Design review of a minibinder against a Clostridium DUF4230 domain-containing protein

The starting design was a 72-residue minibinder that laid one strand alongside a strand of its target, a DUF4230 domain-containing protein from Clostridium. All structures and outcomes were computed rather than measured, with changes in binding read from how a structure prediction model scored each interface.

Target sequence: MISYLDIYNDITILNEETLVNEVKRVNKLIPLEVELSQNILIDKSFWDLEVFKKCKTITFFANCSYSVDFSNITTTDIMLDNSSKHITISILPPEVFSINIDETKTKYSEPELGLLRFGDIQLSSEEFGDLRTKLYDEFKLKMTNESLQDQAISNTKSLLENIIYNLIGEKYTIDVNVTL

Starting design: QELREETYDENGYRVTQVTNAQGQPVSLLITDLDDPDDRTRLRPRGEGYPPETYRISREDGELKIKAEPIPQ

Backbone model:
């Protein structure tokens, strides 16, 4: 069996349309998962004074992930150079896919005047809701860290290079360009 | 096979890297030595992920992570 590339008469060239279809089939990647922490300072403006006497800070931990979505990619997002074996793919920035607070890892500091456990902290349902919203927003803000974003993009590049190699049997260099 | 763990300090961070038998990283835990409850753990995704080394630094008080490919 002569491979498709061994038969040359201008009939077989990797093109942008074929490449776009294969990248679109990837659909969505989760290129990076991270565990992050967030300290919350307990003070009078946020907490009841009795809570302030019991601990100074609470440290929360979350399992977070990024996603990159290829389902809407078009030929305008891909530049293919077969002579240099180079592909440039333009994407939107990696998005927050999930933020899952792991309450089993939550740590409580002890106030200087009292050694108390977190079971003594009393919050209303409204206060818990406000805390969860604040925590989510704070973790989301931490996920904007440039190095974490760059790592998610680098992982996306590496995954796509492997996917393309598996599809066409040739190594291409893929640059991922982030647009806004 | 067997996972291998290495811990070292770099630029005010404690870094714990776990690799598989093929030398591929499967976990990178970065702990701030000035605030040990402040940590970041990276978990690579996807089989066939290229081997990388990681350089950890602090710039303007912020964690910086630079991944560099291991030459093949």
């Amino acid at each position: 069996m002569i491979s498709y590339l061994d038969i040359y008469n201008d009939i077989t060239i990797l093109n942008e349309e074929t490449l776009v279809n294969e990248v679109k089939r990837v659909n969505k990647l989760i290129p990076l998962e991270v565990e992050l922490s967030q300290n919350i300072l307990i003070d009078k403006s946020f907490w009841d004074l009795e809570v302030f006497k019991k601990c100074k800070t609470i440290t929360f931990f979350a399992n977070c992930s990024y996603s990159v979505d290829f389902s809407n990619i078009t030929t305008t997002d891909i530049m293919l150079d077969n002579s240099s074996k180079h592909i440039t793919i333009s994407i939107l920035p990696p998005e927050v896919f999930s933020i899952n607070i792991d309450e089993t890892k939550t740590k409580y500091s002890e106030p200087e005047l009292g050694l108390l456990r977190f079971g003594d902290i009393q919050l209303s349902s409204e206060e818990f809701g406000d805390l969860r919203t604040k925590l989510y927003d704070e973790f989301k803000l931490k996920m904007t860290n440039e190095s974490l974003q760059d790592q998610a993009i680098s992982n996306t590049k590496s995954l796509l290079e492997n996917i393309i190699y598996n599809l066409i049997g040739e190594k291409y260099t893929i640059d991922v360009n982030v647009t806004l | 096979q067997e996972l291998r763990e290495e811990t070292y300090d770099e630029n005010g961070y404690r870094v714990t890297q776990v690799t598989n038998a093929q030398g591929q990283p499967v976990s990178l835990l970065i702990t701030d030595l000035d605030d040990p409850d402040d940590r970041t753990r990276l978990r690579p995704r996807g089989e066939g992920y290229p081997p990388e080394t990681y350089r950890i630094s602090r710039e303007d008080g912020e964690l910086k992570i630079k991944a560099e490919p291991i030459p093949q």

The binder strand from R39 to R43 ran along target residues E33 to S37, held by backbone hydrogen bonds and by salt bridges to target E35. In the following loop, binder Y49 and P50 rested on a target helix at N155 and S158. Another binder strand, around L63 to I65, met target N145 to S147.

Trial 1 made the substitution L63->E, at a leucine that formed a backbone hydrogen bond with target N145. Predicted affinity fell sharply, and the model could not place the binder with confidence. A backbone bond need not depend on the side chain, so that contact does not explain the loss.

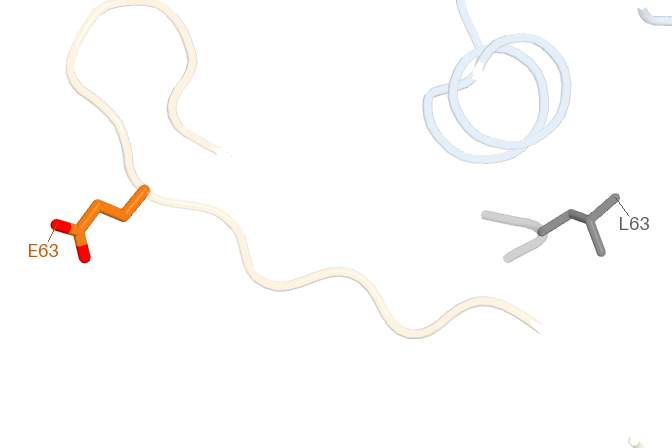
L63->E overlaid on the earlier pose, with the old side chain gray and the new one orange; target residues, blue in other close-ups, are too distant to appear. In every panel, a dashed line is a polar contact in that particular model; the text follows the consensus of the predictions, so the two can differ.

Trial 2 tested Y49->I, replacing a tyrosine that both hydrogen-bonded to target N155 and lay against it. Predicted affinity rose, and the variant became the working design. The isoleucine gave up the hydrogen bond but packed against target N155 and L159, which suggests that nonpolar contact mattered more on this helix face.

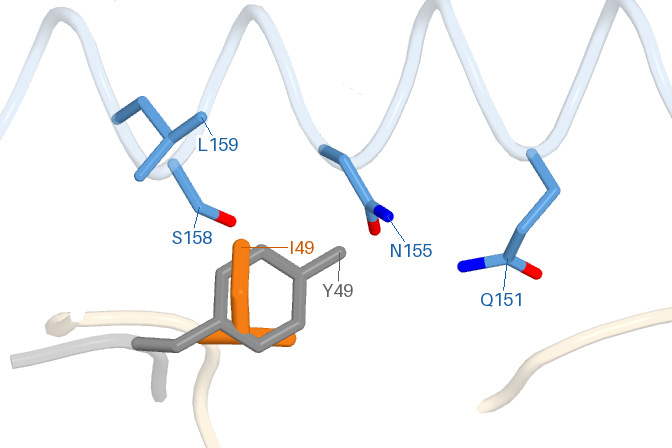
Y49->I with target Q151, N155, S158 and L159.

Trial 3 combined R45->G and A67->V. Binder R45 had a backbone bond to target P31 and a salt bridge to E33, while A67 only grazed target Q151. The pair was far inferior by the score and was dropped. G45 held no steady contact, and V67 still only grazed Q151. Losing the arginine's contacts and loosening its loop is the likelier cause, though neither substitution was tested alone.

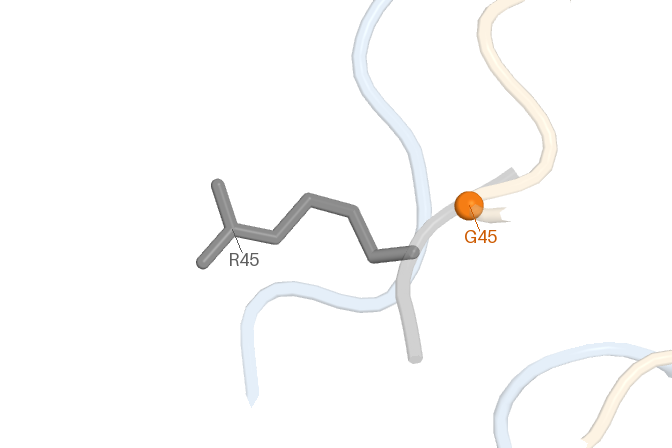
R45->G with the old binder overlaid on the new pose and no target residue near enough to draw.

Trial 4 brought together R39->Q, G46->V and A67->S. Binder R39 bonded through the backbone to target S37 and lay against F61, but sat near the positive K107. G46 and A67 brushed target L159 and Q151, respectively. Predicted affinity rose markedly, and all three entered the working design. Q39 kept the S37 and F61 contacts without the like charge, S67 hydrogen-bonded to Q151, and V46 had no steady contact in this model. Reduced repulsion and the added bond are both plausible reasons, but their shares cannot be separated.

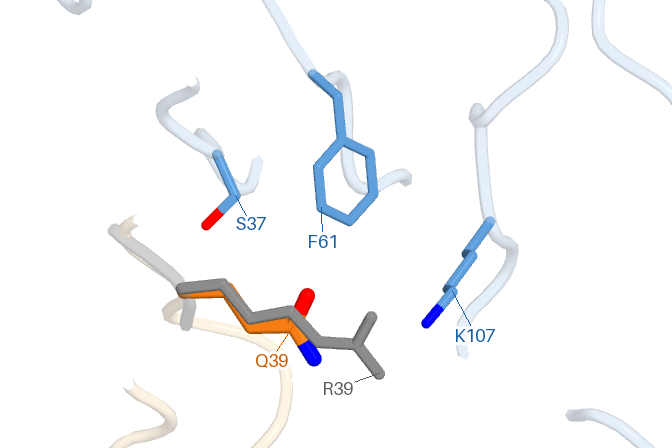
R39->Q with target S37, F61 and K107.

In trial 5 the substitutions were T40->F, R43->S and L63->N. Binder T40 had rested on target L36, while R43 and L63 made backbone bonds with target E33 and N145. The variant was far inferior by the score and was set aside. No reliable pose emerged. A phenyl ring may have crowded the paired strands, but either of the other changes could have been responsible.

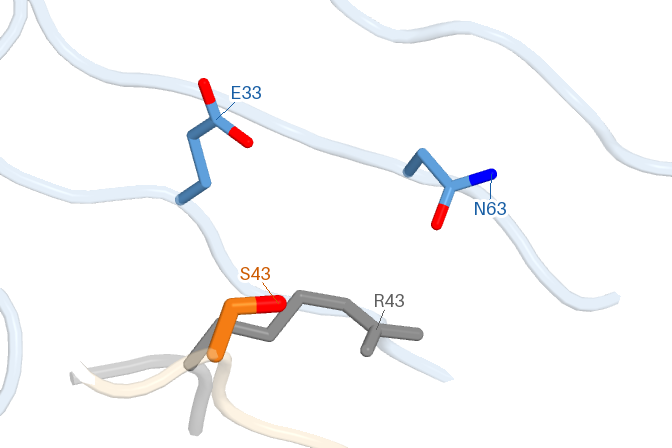
R43->S overlaid on the earlier pose, with target E33 and N63.

Trial 6 turned two acids into amides, D37->N and E52->Q. Binder D37 had a backbone bond to target S37, and E52 a hydrogen bond to target Q151. The result was superior by the score and became the working design. N37 kept its bond and added packing against target T59, while Q52 had no steady contact. Binder L42 gained contact with target L148 and Q151, though binder D38 lost its salt bridge to target K142. Closer packing may account for the gain, which belongs to the pair jointly.

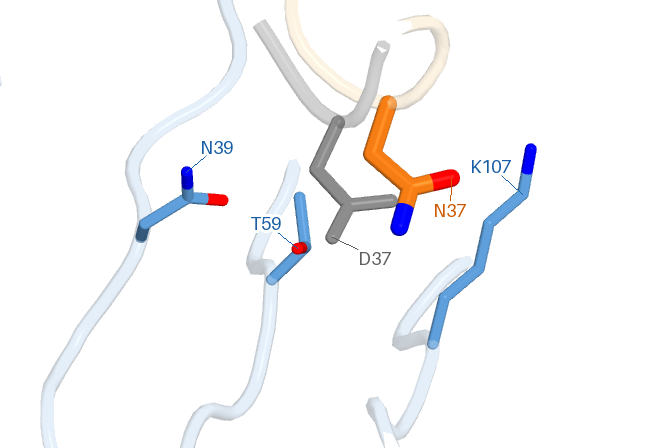
D37->N with target N39, T59 and K107.

Trial 7 tried Q39->T, where the glutamine paired with the backbone of target S37 and leaned on F61. Predicted affinity was essentially unchanged, so Q39 stayed. Threonine kept the backbone bonds but lost the F61 contact, suggesting that this packing was dispensable.

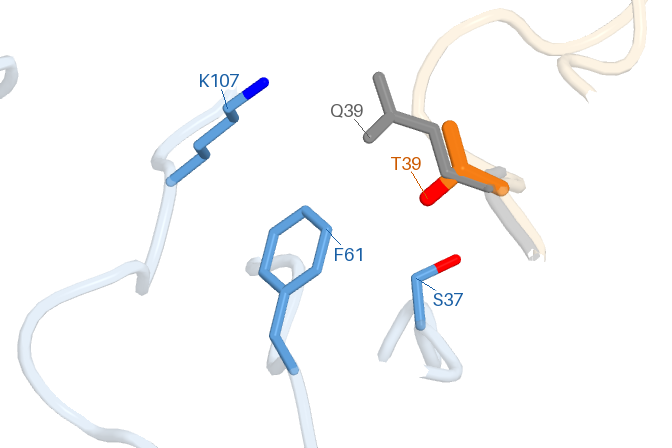
Q39->T with target S37, F61 and K107.

Trial 8 made I49->H, replacing the isoleucine that sat against target N155. Predicted affinity fell steeply, and I49 was retained. Histidine hydrogen-bonded to N155, while binder R45 lost its backbone bond to target P31 and its salt bridge to E33. As with tyrosine, a polar ring seemed to suit the site less than an aliphatic side chain, and here it may also have shifted the loop.

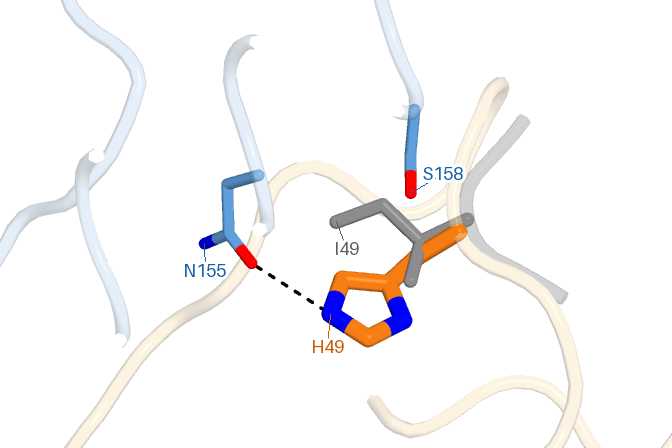
I49->H with target N155 and S158.

Trial 9 paired R41->L with R43->L. The arginines made backbone bonds to target E35 and E33, respectively, and R41 also formed a salt bridge with E35. By the score this variant was far inferior, and it was not kept. L41 preserved the backbone bond and touched E35 but could not pair with its charge, and L43 lost its bond to E33. Leucines probably suit this acidic stretch poorly, although the loss cannot be assigned to either alone.

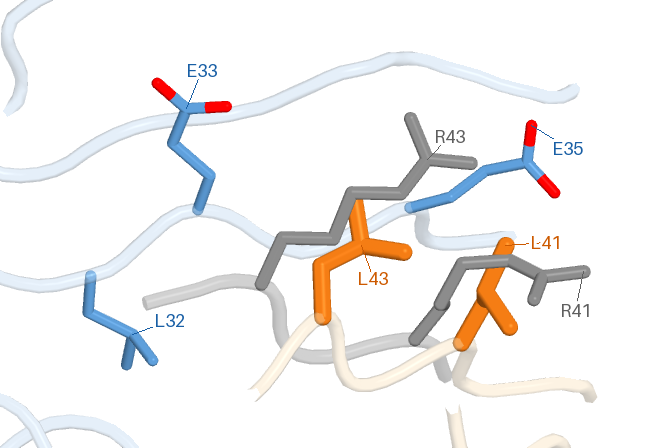
R41->L and R43->L with target L32, E33 and E35.

Trial 10 introduced L42->I and E62->N. Binder L42 nestled among target L32, L148 and Q151, whereas E62 hardly reached target N145. Predicted affinity held about level, leaving the working design as it was. I42 touched target L32, V34 and Q151, and N62 remained peripheral. One nonpolar contact had apparently been traded for another.

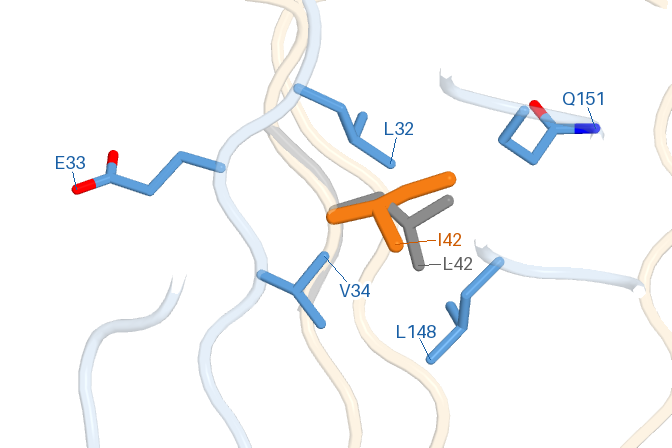
L42->I with target L32, E33, V34, L148 and Q151.

Trial 11 tested Y54->N, at a tyrosine in only faint contact with target Q151. The variant was comparable by the score and was not adopted. N54 made no steady contact with the target, consistent with a position that contributed little to the interface.

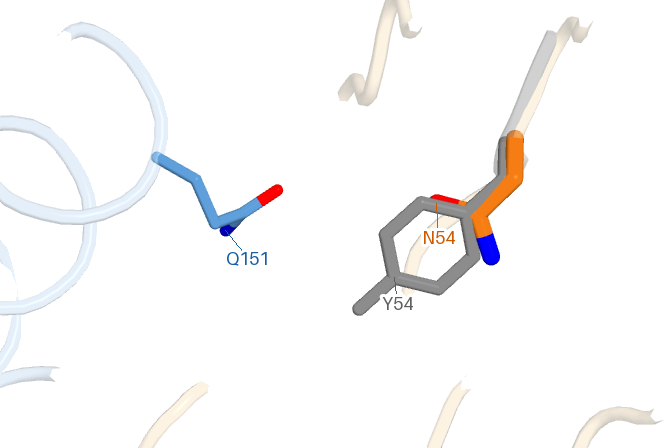
Y54->N with target Q151.

Trial 12 made R41->P, at the arginine that held target E35 by both backbone bonding and a salt bridge. A large fall in predicted affinity followed, and R41 stayed. The model found no dependable pose. Proline lacks both the charge and the backbone amide hydrogen, and it fits strands poorly, so it probably disrupted the pairing.

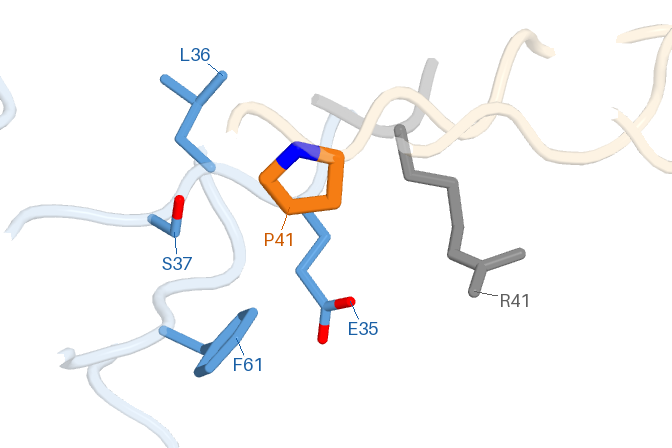
R41->P with target E35, L36, S37 and F61.

Trial 13 took L42->I alone, again replacing the leucine that touched target L32, L148 and Q151. Predicted affinity scarcely moved, and the working design kept leucine. I42 lay against target V34 and Q151, supporting the inference that this patch accepted either aliphatic shape.

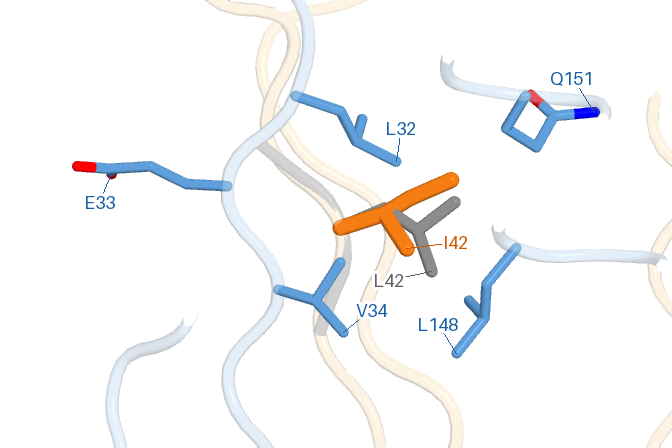
L42->I as a single substitution, with target L32, E33, V34, L148 and Q151.

Trial 14 combined R41->Y, L42->W and P50->H. Binder R41 paired with target E35, L42 occupied the patch around target L32 and L148, and P50 just brushed target S158. The combination proved far inferior by the score and was discarded. It could not be placed confidently. Tyrosine cannot form the salt bridge and tryptophan may have been too large, but the cause was not isolated.

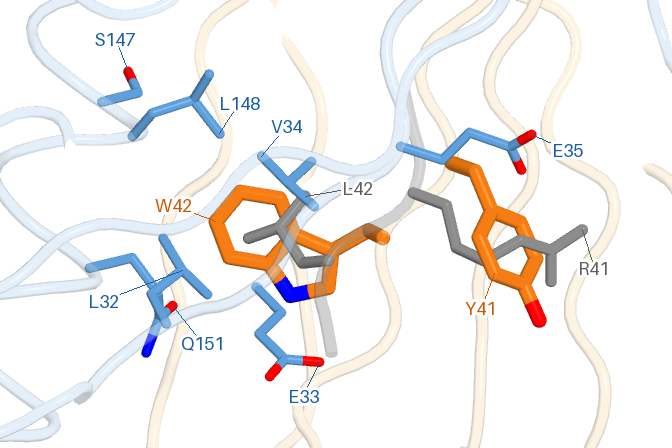
L42->W and R41->Y with target L32 to E35, S147, L148 and Q151.

Trial 15 tried I49->N at the isoleucine resting on target N155. Predicted affinity fell a long way, so I49 remained. Asparagine only skimmed target S158 and L159, and binder L42 lost its packing against target L32, L148 and Q151. A small polar residue probably anchored the loop poorly, with effects that reached the strand.

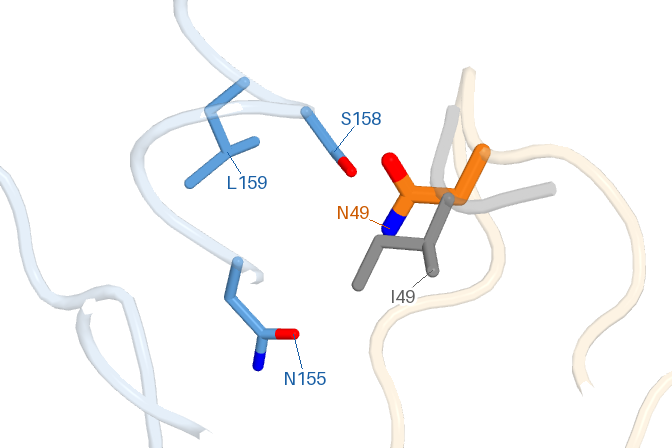
I49->N with target N155, S158 and L159.

Trial 16 made E62->S, L63->E and K64->S. Binder L63 had its backbone bond to target N145, while E62 and K64 lightly touched target N145 and S147. The variant was far inferior by the score, had no trustworthy pose and was not kept. Every variant with a polar residue in place of L63 fared this way, including the single substitution. The leucine may support the binder's own fold, though its contacts do not establish that.

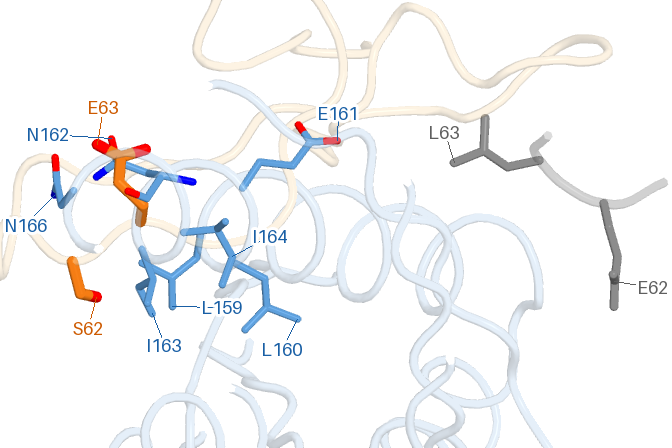
L63->E and E62->S overlaid on the earlier pose, with target L159 to I164 and N166.

The best design overall was the working design from trial 6, carrying D37->N, R39->Q, G46->V, Y49->I, E52->Q and A67->S. It was far superior to the start by the score, and its interface was confidently modelled. In that model, binder V46 packed against target L29, P31, N155 and L159.

Final design: QELREETYDENGYRVTQVTNAQGQPVSLLITDLDDPNDQTRLRPRVEGIPPQTYRISREDGELKIKSEPIPQ

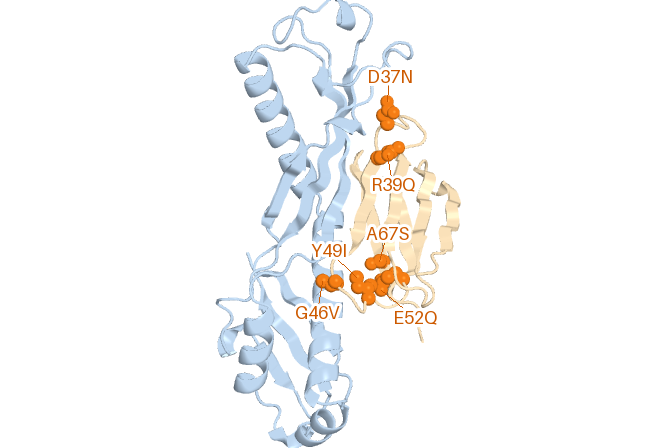
The whole final complex, with the target pale blue, the binder pale orange and side chains that differ from the start as orange spheres.

The predictions favored a binder whose residues 39 to 43 paired with the target strand from E33 to S37. They favored arginines at binder positions 41, 43 and 45, beside the acidic target E35 and E33, and a neutral glutamine or threonine at 39, near target K107, although much of this evidence came from combined substitutions. Aliphatic side chains carried the nonpolar contacts: leucine or isoleucine at 42, valine at 46 and isoleucine at 49. Binder N37, Q52 and S67, like V46, belonged to favorable combinations without being tested singly. The predictions argued against proline in the paired strand, histidine or asparagine at 49 and polar replacements for binder L63, and, less certainly, against glycine at 45 and large aromatic residues at 40 to 42.